# Nanobody design against a bacterial Roadblock/LAMTOR2 domain-containing protein

Target sequence: MYDEVHEILYELDRSKGVLGSLVVSEDGMLIASDLKVDMDEEVVAALGATIVRRFREALSRIGGDPFIEGFIEASGGNLLFSQAGPNVLIVLTERGINIGFARLKIEEARRKIEEVLK

Starting nanobody, numbered sequentially rather than by an antibody scheme: QVQLVESGGGLAKPGGSLRLSCVATGTTYSIFASGWYRQAPGKDRELVAEISRRGKINYADSVKGRFTISRDDAKNAVYLQMSDLKSEDTAVYYCNIYFIIPRRSGSVSRPYWGQGTRVTVSS

Predicted complex (target, then binder):
């Protein structure tokens, strides 16, 4: 039962310009989502997990540290990825959002998710 | 399949009271969060009141102290008690309910909206 995770996502997604969020396991399985747009949550989870795996692979090849967070900016919006224990918090935002403020809200959510899913 | 049915709107005088009801049918999913929004002619839709599954309540400043939101989880119902009505409360009122829907893995929260019920406050 992921009621507390859904509360965390609900509050995060109230931030201006946030289109939704989801928590995905390291295997790409959906744990919880709150998307304000009409998108297939399981597809988004699988794509997000694939992106994170590719970042981890690249970091390993150059001897880098473990993945912590990622940011993709595109003309239609942004994708933000944040490691929460073994899971990944993925946030979708509108273009032009205050990225600094969004990252603060995402870090708050990440900490809470990591604690709840410990 | 999921339908939200609002009722309780209508005509009221300033200082009067109305009670709005919203009942969800066509589902066995749990209500996660619910609220009432309103839209006056020529204005954007605005939050009036909301209540979370754990009972946390938030009101718009313009209705605080006059409106009370409540819910009945056994009936999948959400209510808005409106007191001390003012002309500026005139609007179409919409029920919004988020359900938690199980998926093959995990779950999703998904909002549903009612068709709206009209509230008119005039002397």
């Amino acid at each position: 039962m992921y009621d507390e995770v859904h509360e965390i996502l609900y509050e995060l997604d109230r931030s201006k310009g946030v289109l939704g969020s989801l928590v995905v396991s390291e295997d790409g399985m959906l744990i919880a989502s709150d998307l304000k747009v009409d998108m297939d949550e399981e597809v988004v989870a699988a794509l997000g997990a694939t992106i994170v795996r590719r970042f981890r692979e690249a970091l390993s090849r150059i001897g880098g540290d473990p993945f912590i967070e990622g940011f993709i900016e595109a003309s239609g919006g942004n994708l933000l990825f944040s490691q929460a224990g073994p899971n990944v918090l993925i946030v979708l935002t509108e273009r032009g959002i205050n990225i600094g403020f969004a990252r603060l809200k995402i870090e708050e959510a990440r900490r809470k998710i990591e604690e709840v899913l410990k | 399949q999921v339908q939200l049915v609002e009722s309780g709107g209508g005509l009221a005088k300033p200082g009067g009271s109305l009670r709005l009801s919203c009942v969800a049918t066509g589902t066995t999913y749990s209500i996660f969060a619910s609220g009432w929004y309103r839209q006056a002619p020529g204005k954007d839709r605005e939050l009036v009141a909301e209540i979370s599954r754990r009972g946390k309540i938030n009101y718009a400043d313009s209705v605080k102290g006059r409106f009370t939101i409540s819910r009945d989880d056994a009936k999948n119902a959400v209510y808005l008690q409106m007191s001390d009505l003012k002309s500026e409360d005139t609007a179409v009122y919409y029920c919004n309910i988020y359900f938690i829907i199980p998926r093959r893995s995990g779950s999703v929260s998904r909002p549903y909206w009612g068709q709206g019920t009209r509230v008119t406050v005039s002397s």

Every structure and binding effect described here is computed, not measured.

## Candidate 1: E50→M and G106→L

With E50→M in CDR2 and G106→L in CDR3, predicted binding is far weaker than for the starting design, our initial template. There, E50 hydrogen-bonds to target Y10 and forms a salt bridge with target R14, while G106 pairs backbone to backbone with target L30. Methionine lacks the charge and leucine may crowd the loop, but the mutant cannot be placed reliably, so both explanations are tentative. The template stays.

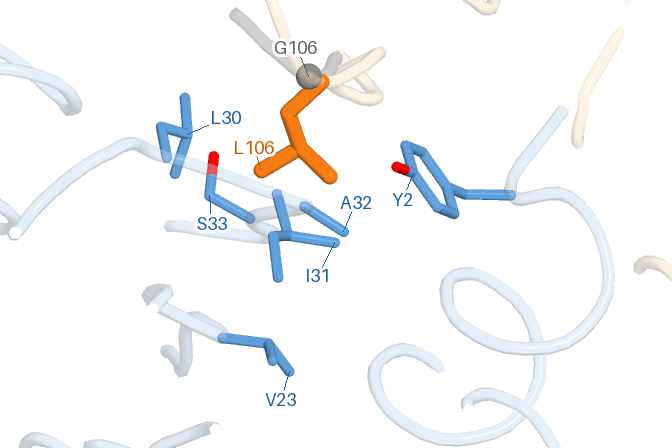
G106→L near target L30 and I31, overlaid on the template's pose, with the old side chain gray, the new one orange and target residues blue. Each close-up shows one of several predicted models, with close polar atoms joined by dashes; the text goes by what most predictions agree on, which may be fewer bonds.

## Candidate 2: Y98→H and S109→T

The CDR3 mutations Y98→H and S109→T make computed binding go up. Histidine rests against target Y10, as tyrosine does. Threonine keeps serine's hydrogen bonds to target S33 and D34 and adds packing against target H6. Its extra methyl group plausibly helps, although either mutation could be responsible. This candidate becomes the template.

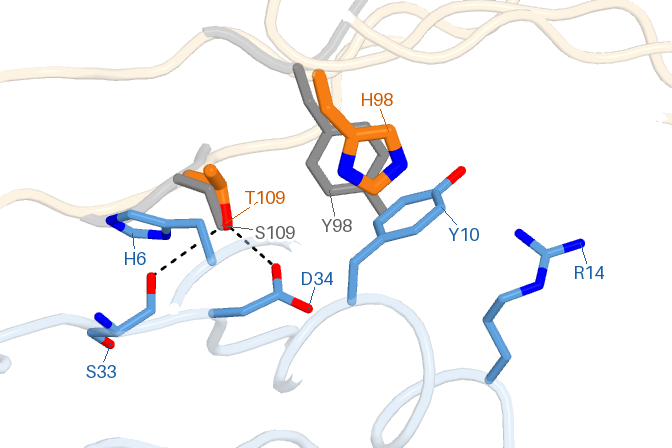
Y98→H and S109→T with target H6, Y10, S33 and D34.

## Candidate 3: H98→Q and R103→Y

Combining H98→Q with R103→Y gives a candidate that ranks far lower and is dropped. Glutamine removes the ring beside target Y10, and neutral tyrosine cannot reproduce R103's salt bridges to target E41 and E42. No trustworthy complex emerges, leaving the new contacts unknown.

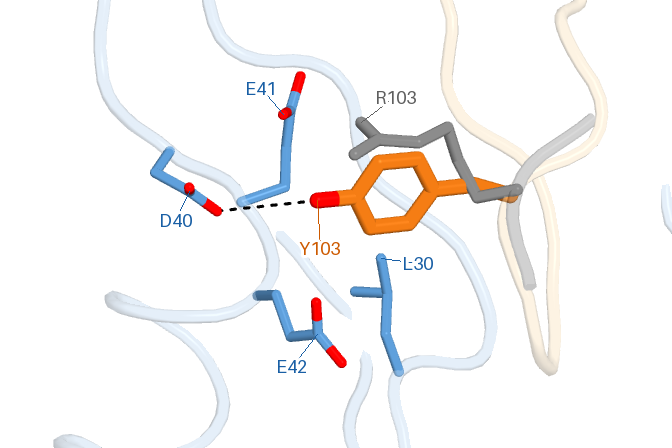
R103→Y with target L30, E41 and E42.

## Candidate 4: E50→D and H98→G

E50→D and H98→G are expected to reduce affinity sharply, so neither is kept. The shorter aspartate still reaches target Y10 and R14, whereas glycine gives up histidine's packing on that tyrosine. The missing ring is the visible suspect, though a shorter acid may also bond less favorably.

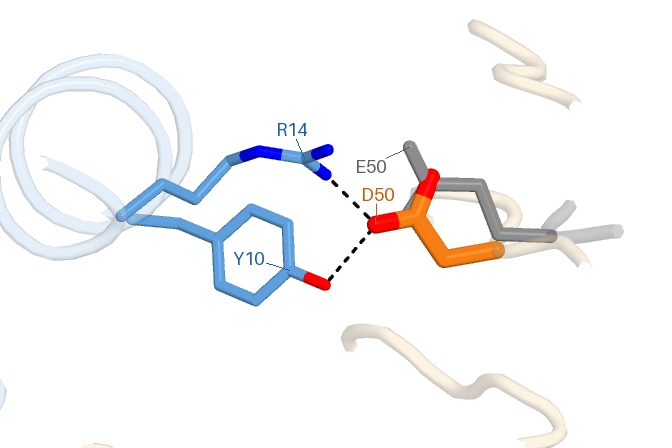
E50→D with target Y10 and R14.

## Candidate 5: S105→A and V108→M

After S105→A and V108→M, computed binding goes down steeply, and the template stands. Alanine still touches target M29 but has no hydroxyl for the backbone of target L30, and binder G106 loses its bond to that backbone too. Methionine keeps valine's neighbors, target S33 and E41. A loosened CDR3 could explain the drop.

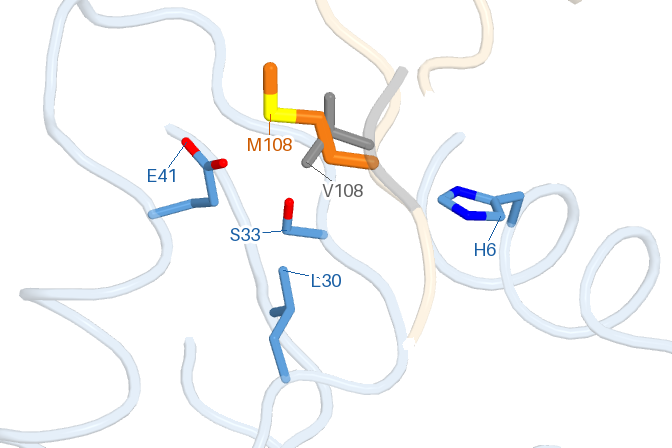
V108→M with target H6, L30, S33 and E41.

## Candidate 6: R103→D and T109→W

The candidate carrying R103→D and T109→W is predicted to bind much worse and is discarded. Without a dependable structure, we can only reason from chemistry. Aspartate may be repelled by target E41 and E42, and tryptophan may not fit threonine's place among target H6, S33 and D34.

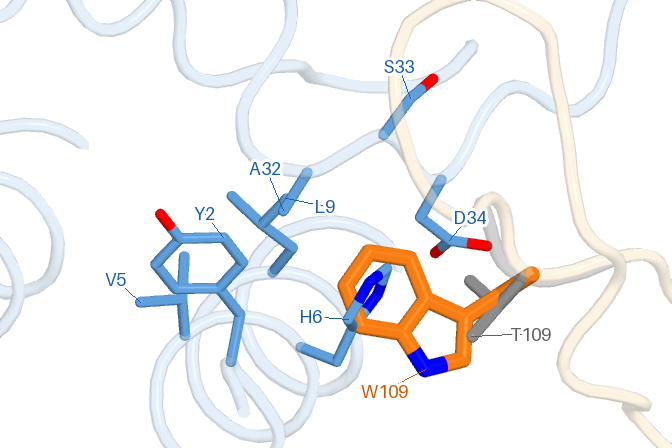
T109→W overlaid on the template's pose, with target H6, S33 and D34.

## Candidate 7: S52→T and K56→R

S52→T and K56→R, both in CDR2, are expected to enhance affinity. Neither original residue holds a lasting contact. Now T52 hydrogen-bonds to target E7 and lies against target E7 and Y10, while R56 forms a salt bridge with target E11. Arginine's broad, positive tip suits this acidic helix, and the gains seem to outweigh binder E50's new closeness to the like-charged target E11. Both mutations enter the template.

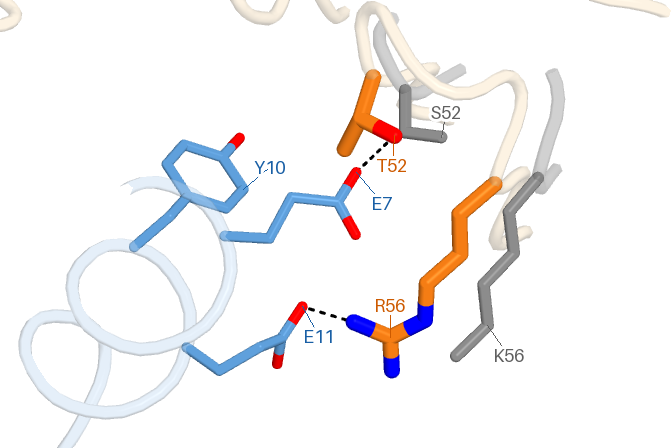
S52→T and K56→R with target E7, Y10 and E11.

## Candidate 8: H98→L and G106→Y

With H98→L and G106→Y, the design ranks far lower and is set aside. Leucine still meets target Y10. Tyrosine spreads over target L30, I31, E41 and E42, hydrogen-bonding to the last, but glycine's backbone bond to target L30 disappears. Binder R54 also loses its packing on target D3 and E4. The added contacts apparently cannot make up for these losses.

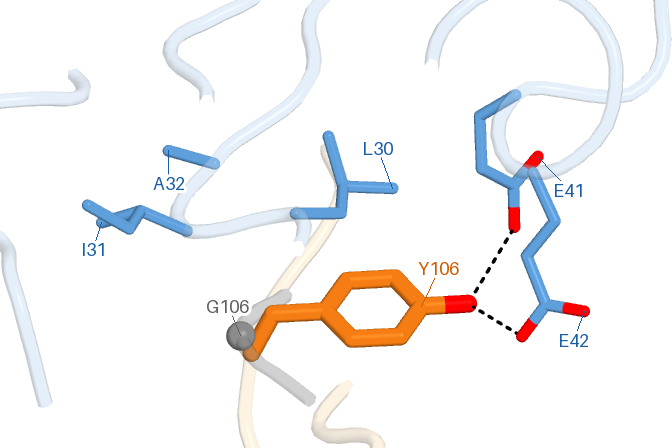
G106→Y with target L30, I31, E41 and E42.

## Candidate 9: S105→N and R110→T

S105→N together with R110→T weakens predicted binding, leaving the template unchanged. Asparagine stays against target M29, but both it and binder G106 lack the former hydrogen bonds to target L30. Threonine forfeits the salt bridge to target E41, and binder R103 lets go of target L30 and E42. A new contact between binder I100 and target M1 seems too little compensation.

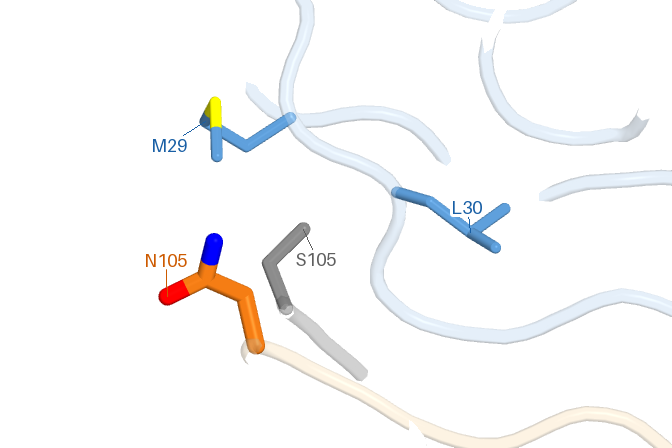
S105→N with target M29 and L30.

## Candidate 10: T109→H and R110→Y

For T109→H with R110→Y, predicted binding is much weaker, and neither carries forward. Histidine's ring may disturb the hydrogen bonds to target S33 and D34, while tyrosine removes the charge that pairs with target E41. The modelled placement is too uncertain to check either idea.

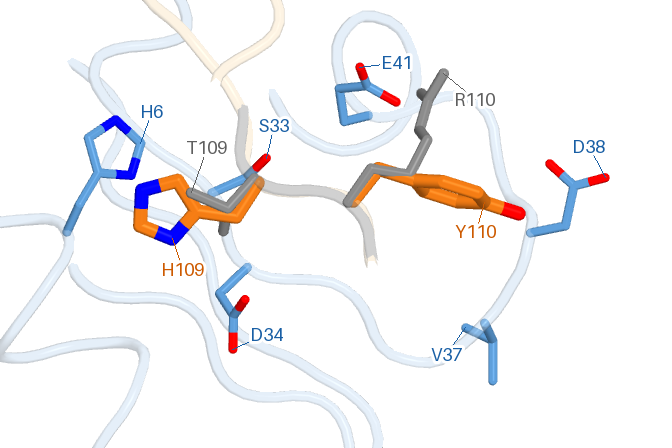
T109→H and R110→Y with target H6, S33, D34 and E41.

## Candidate 11: A33→E and V108→L

A33→E and V108→L send computed binding far down, so the template holds. The direct contacts do not explain this: binder E33 still touches target Y10, and L108 still touches target S33 and E41. Elsewhere, binder T52 loses its hydrogen bond to target E7. An extra acid facing an acidic helix may contribute, as may leucine's bulk.

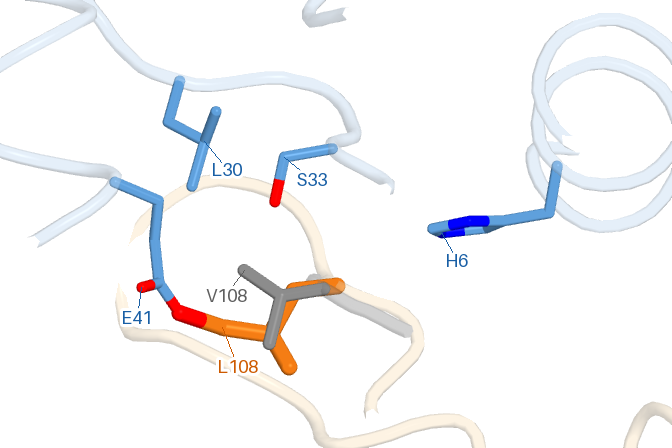
V108→L with target H6, L30, S33 and E41.

## Candidate 12: T52→S and R53→K

With T52→S and R53→K, the nanobody is predicted to bind worse, and both are dropped. Lysine preserves the salt bridge to target D3. Serine, however, only grazes target E7, losing the hydrogen bond there and the packing on target Y10. This suggests that threonine's methyl group helps position its hydroxyl.

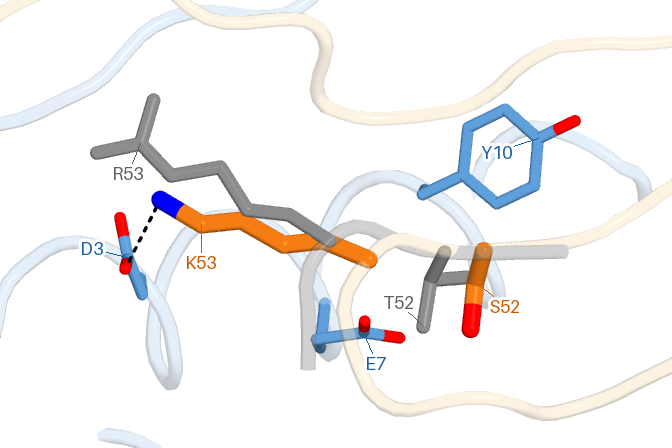
T52→S and R53→K with target D3, E7 and Y10.

## Candidate 13: F32→L and A33→V

The CDR1 pair F32→L and A33→V ranks higher and joins the template. Leucine keeps phenylalanine's contacts with target H6 and E7 but leaves target Y10, against which valine now sets a larger side chain than alanine's. Binder R53 and I100 gain packing on target D3, and T109 gains a hydrogen bond to target H6, although R54 loses its salt bridge to target E7. Redistributing hydrophobic bulk may seat the helix more snugly.

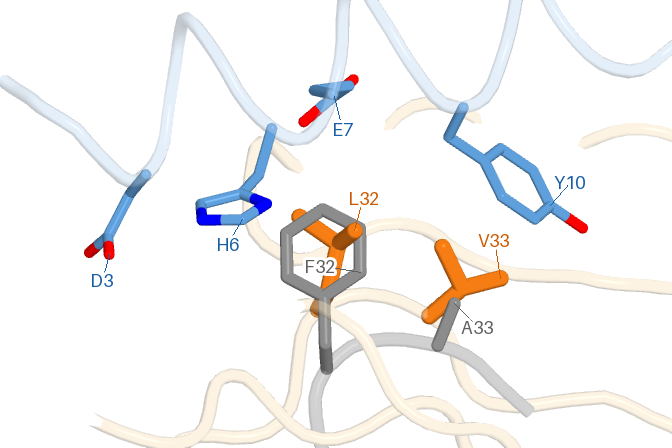
F32→L and A33→V with target D3, H6, E7 and Y10.

## Candidate 14: T52→I and S105→Q

T52→I and S105→Q leave computed binding about level, so the template is retained. Isoleucine trades the hydrogen bond to target E7 for packing on target Y10, perhaps an even exchange. Glutamine preserves both the contact with target M29 and the hydrogen bond to the backbone of target L30.

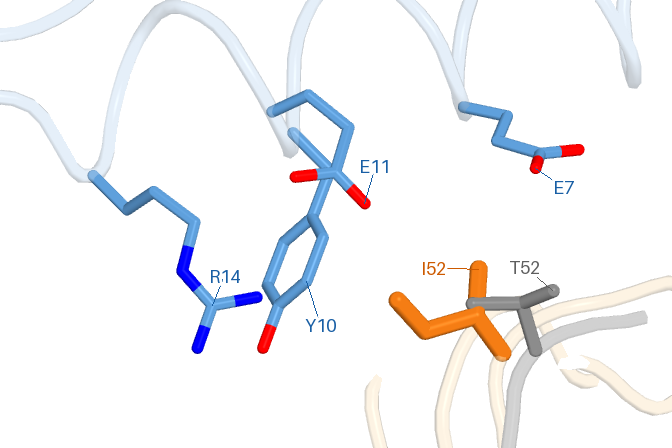
T52→I with target E7, Y10, E11 and R14.

## Candidate 15: G106→L and V108→L

G106→L paired with V108→L is expected to reduce affinity greatly and is not adopted. L106 leans on target L30 instead of bonding to its backbone, L108 slips off target S33, and binder S105 releases target M29 and L30. The larger side chains probably push this stretch of CDR3 out of position.

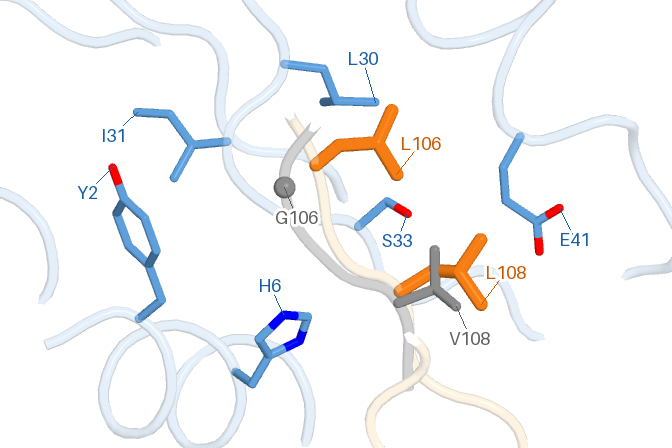
G106→L and V108→L with target L30, I31, S33 and E41.

## Candidate 16: R103→I and G106→V

Given R103→I and G106→V, the candidate ranks far lower, and the template remains. R103 by now only brushes target E42, so suspicion falls mainly on valine, whose branching may prevent the conformation glycine uses to bond with target L30. No reliable binding geometry is available to confirm this.

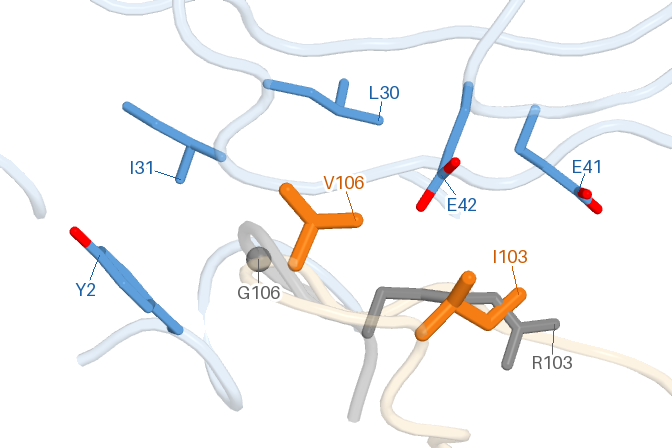
R103→I and G106→V with target L30, I31, E41 and E42.

## Candidate 17: R103→G and S107→G

With R103→G and S107→G, predicted binding is weaker, and neither is kept. G107 maintains the backbone pairing with target I31 and S33 but loses serine's hydrogen bonds and packing with target H6. G103 gives up only a faint contact with target E42, though the added glycines may also make the loop too flexible.

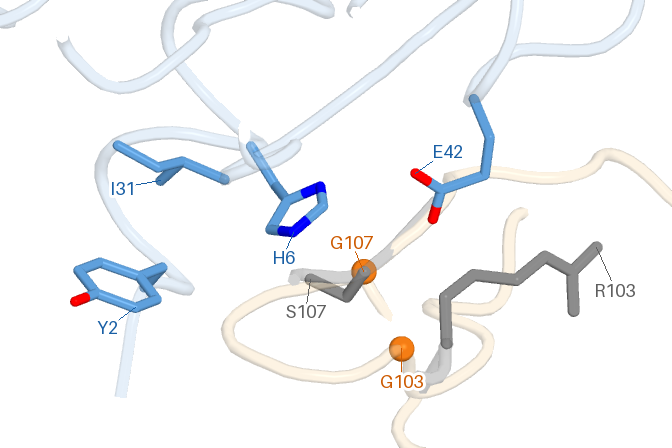
R103→G and S107→G with target H6, I31 and E42.

## The resulting design and what the target favors

The best design carries F32→L, A33→V, S52→T, K56→R, Y98→H and S109→T. It ranks far above the start, and its interface is predicted with confidence.

Final sequence: QVQLVESGGGLAKPGGSLRLSCVATGTTYSILVSGWYRQAPGKDRELVAEITRRGRINYADSVKGRFTISRDDAKNAVYLQMSDLKSEDTAVYYCNIHFIIPRRSGSVTRPYWGQGTRVTVSS

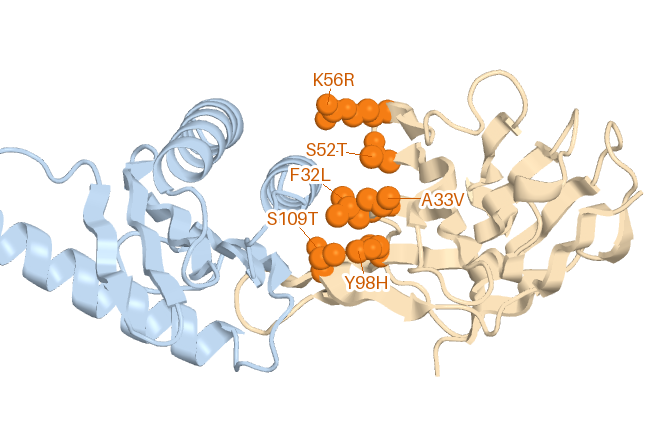
The final complex, with the target pale blue, the binder pale orange and side chains that differ from the start as orange spheres.

Because the mutations come in pairs, preferences at single positions are inferences. Along the target's helix from D3 to R14, the predictions favor complementary charges: binder R53, R54 and R56 face target D3, E4 and E11, while binder E50 meets target R14. Moderately sized side chains at binder L32, V33, T52, H98 and I100 cover target H6, E7 and Y10, and isoleucine appears tolerable at 52.

Along target M29 to D34, the predictions favor a close-fitting CDR3 held by backbone hydrogen bonds. That means a donor such as serine or glutamine at binder position 105, glycine at 106, serine at 107, valine at 108 and threonine at 109, followed by arginine at 110 for target E41. They disfavor larger side chains at 106, 108 and 109, stripping those at 98 or 107, and adding acids opposite the target's acidic patches.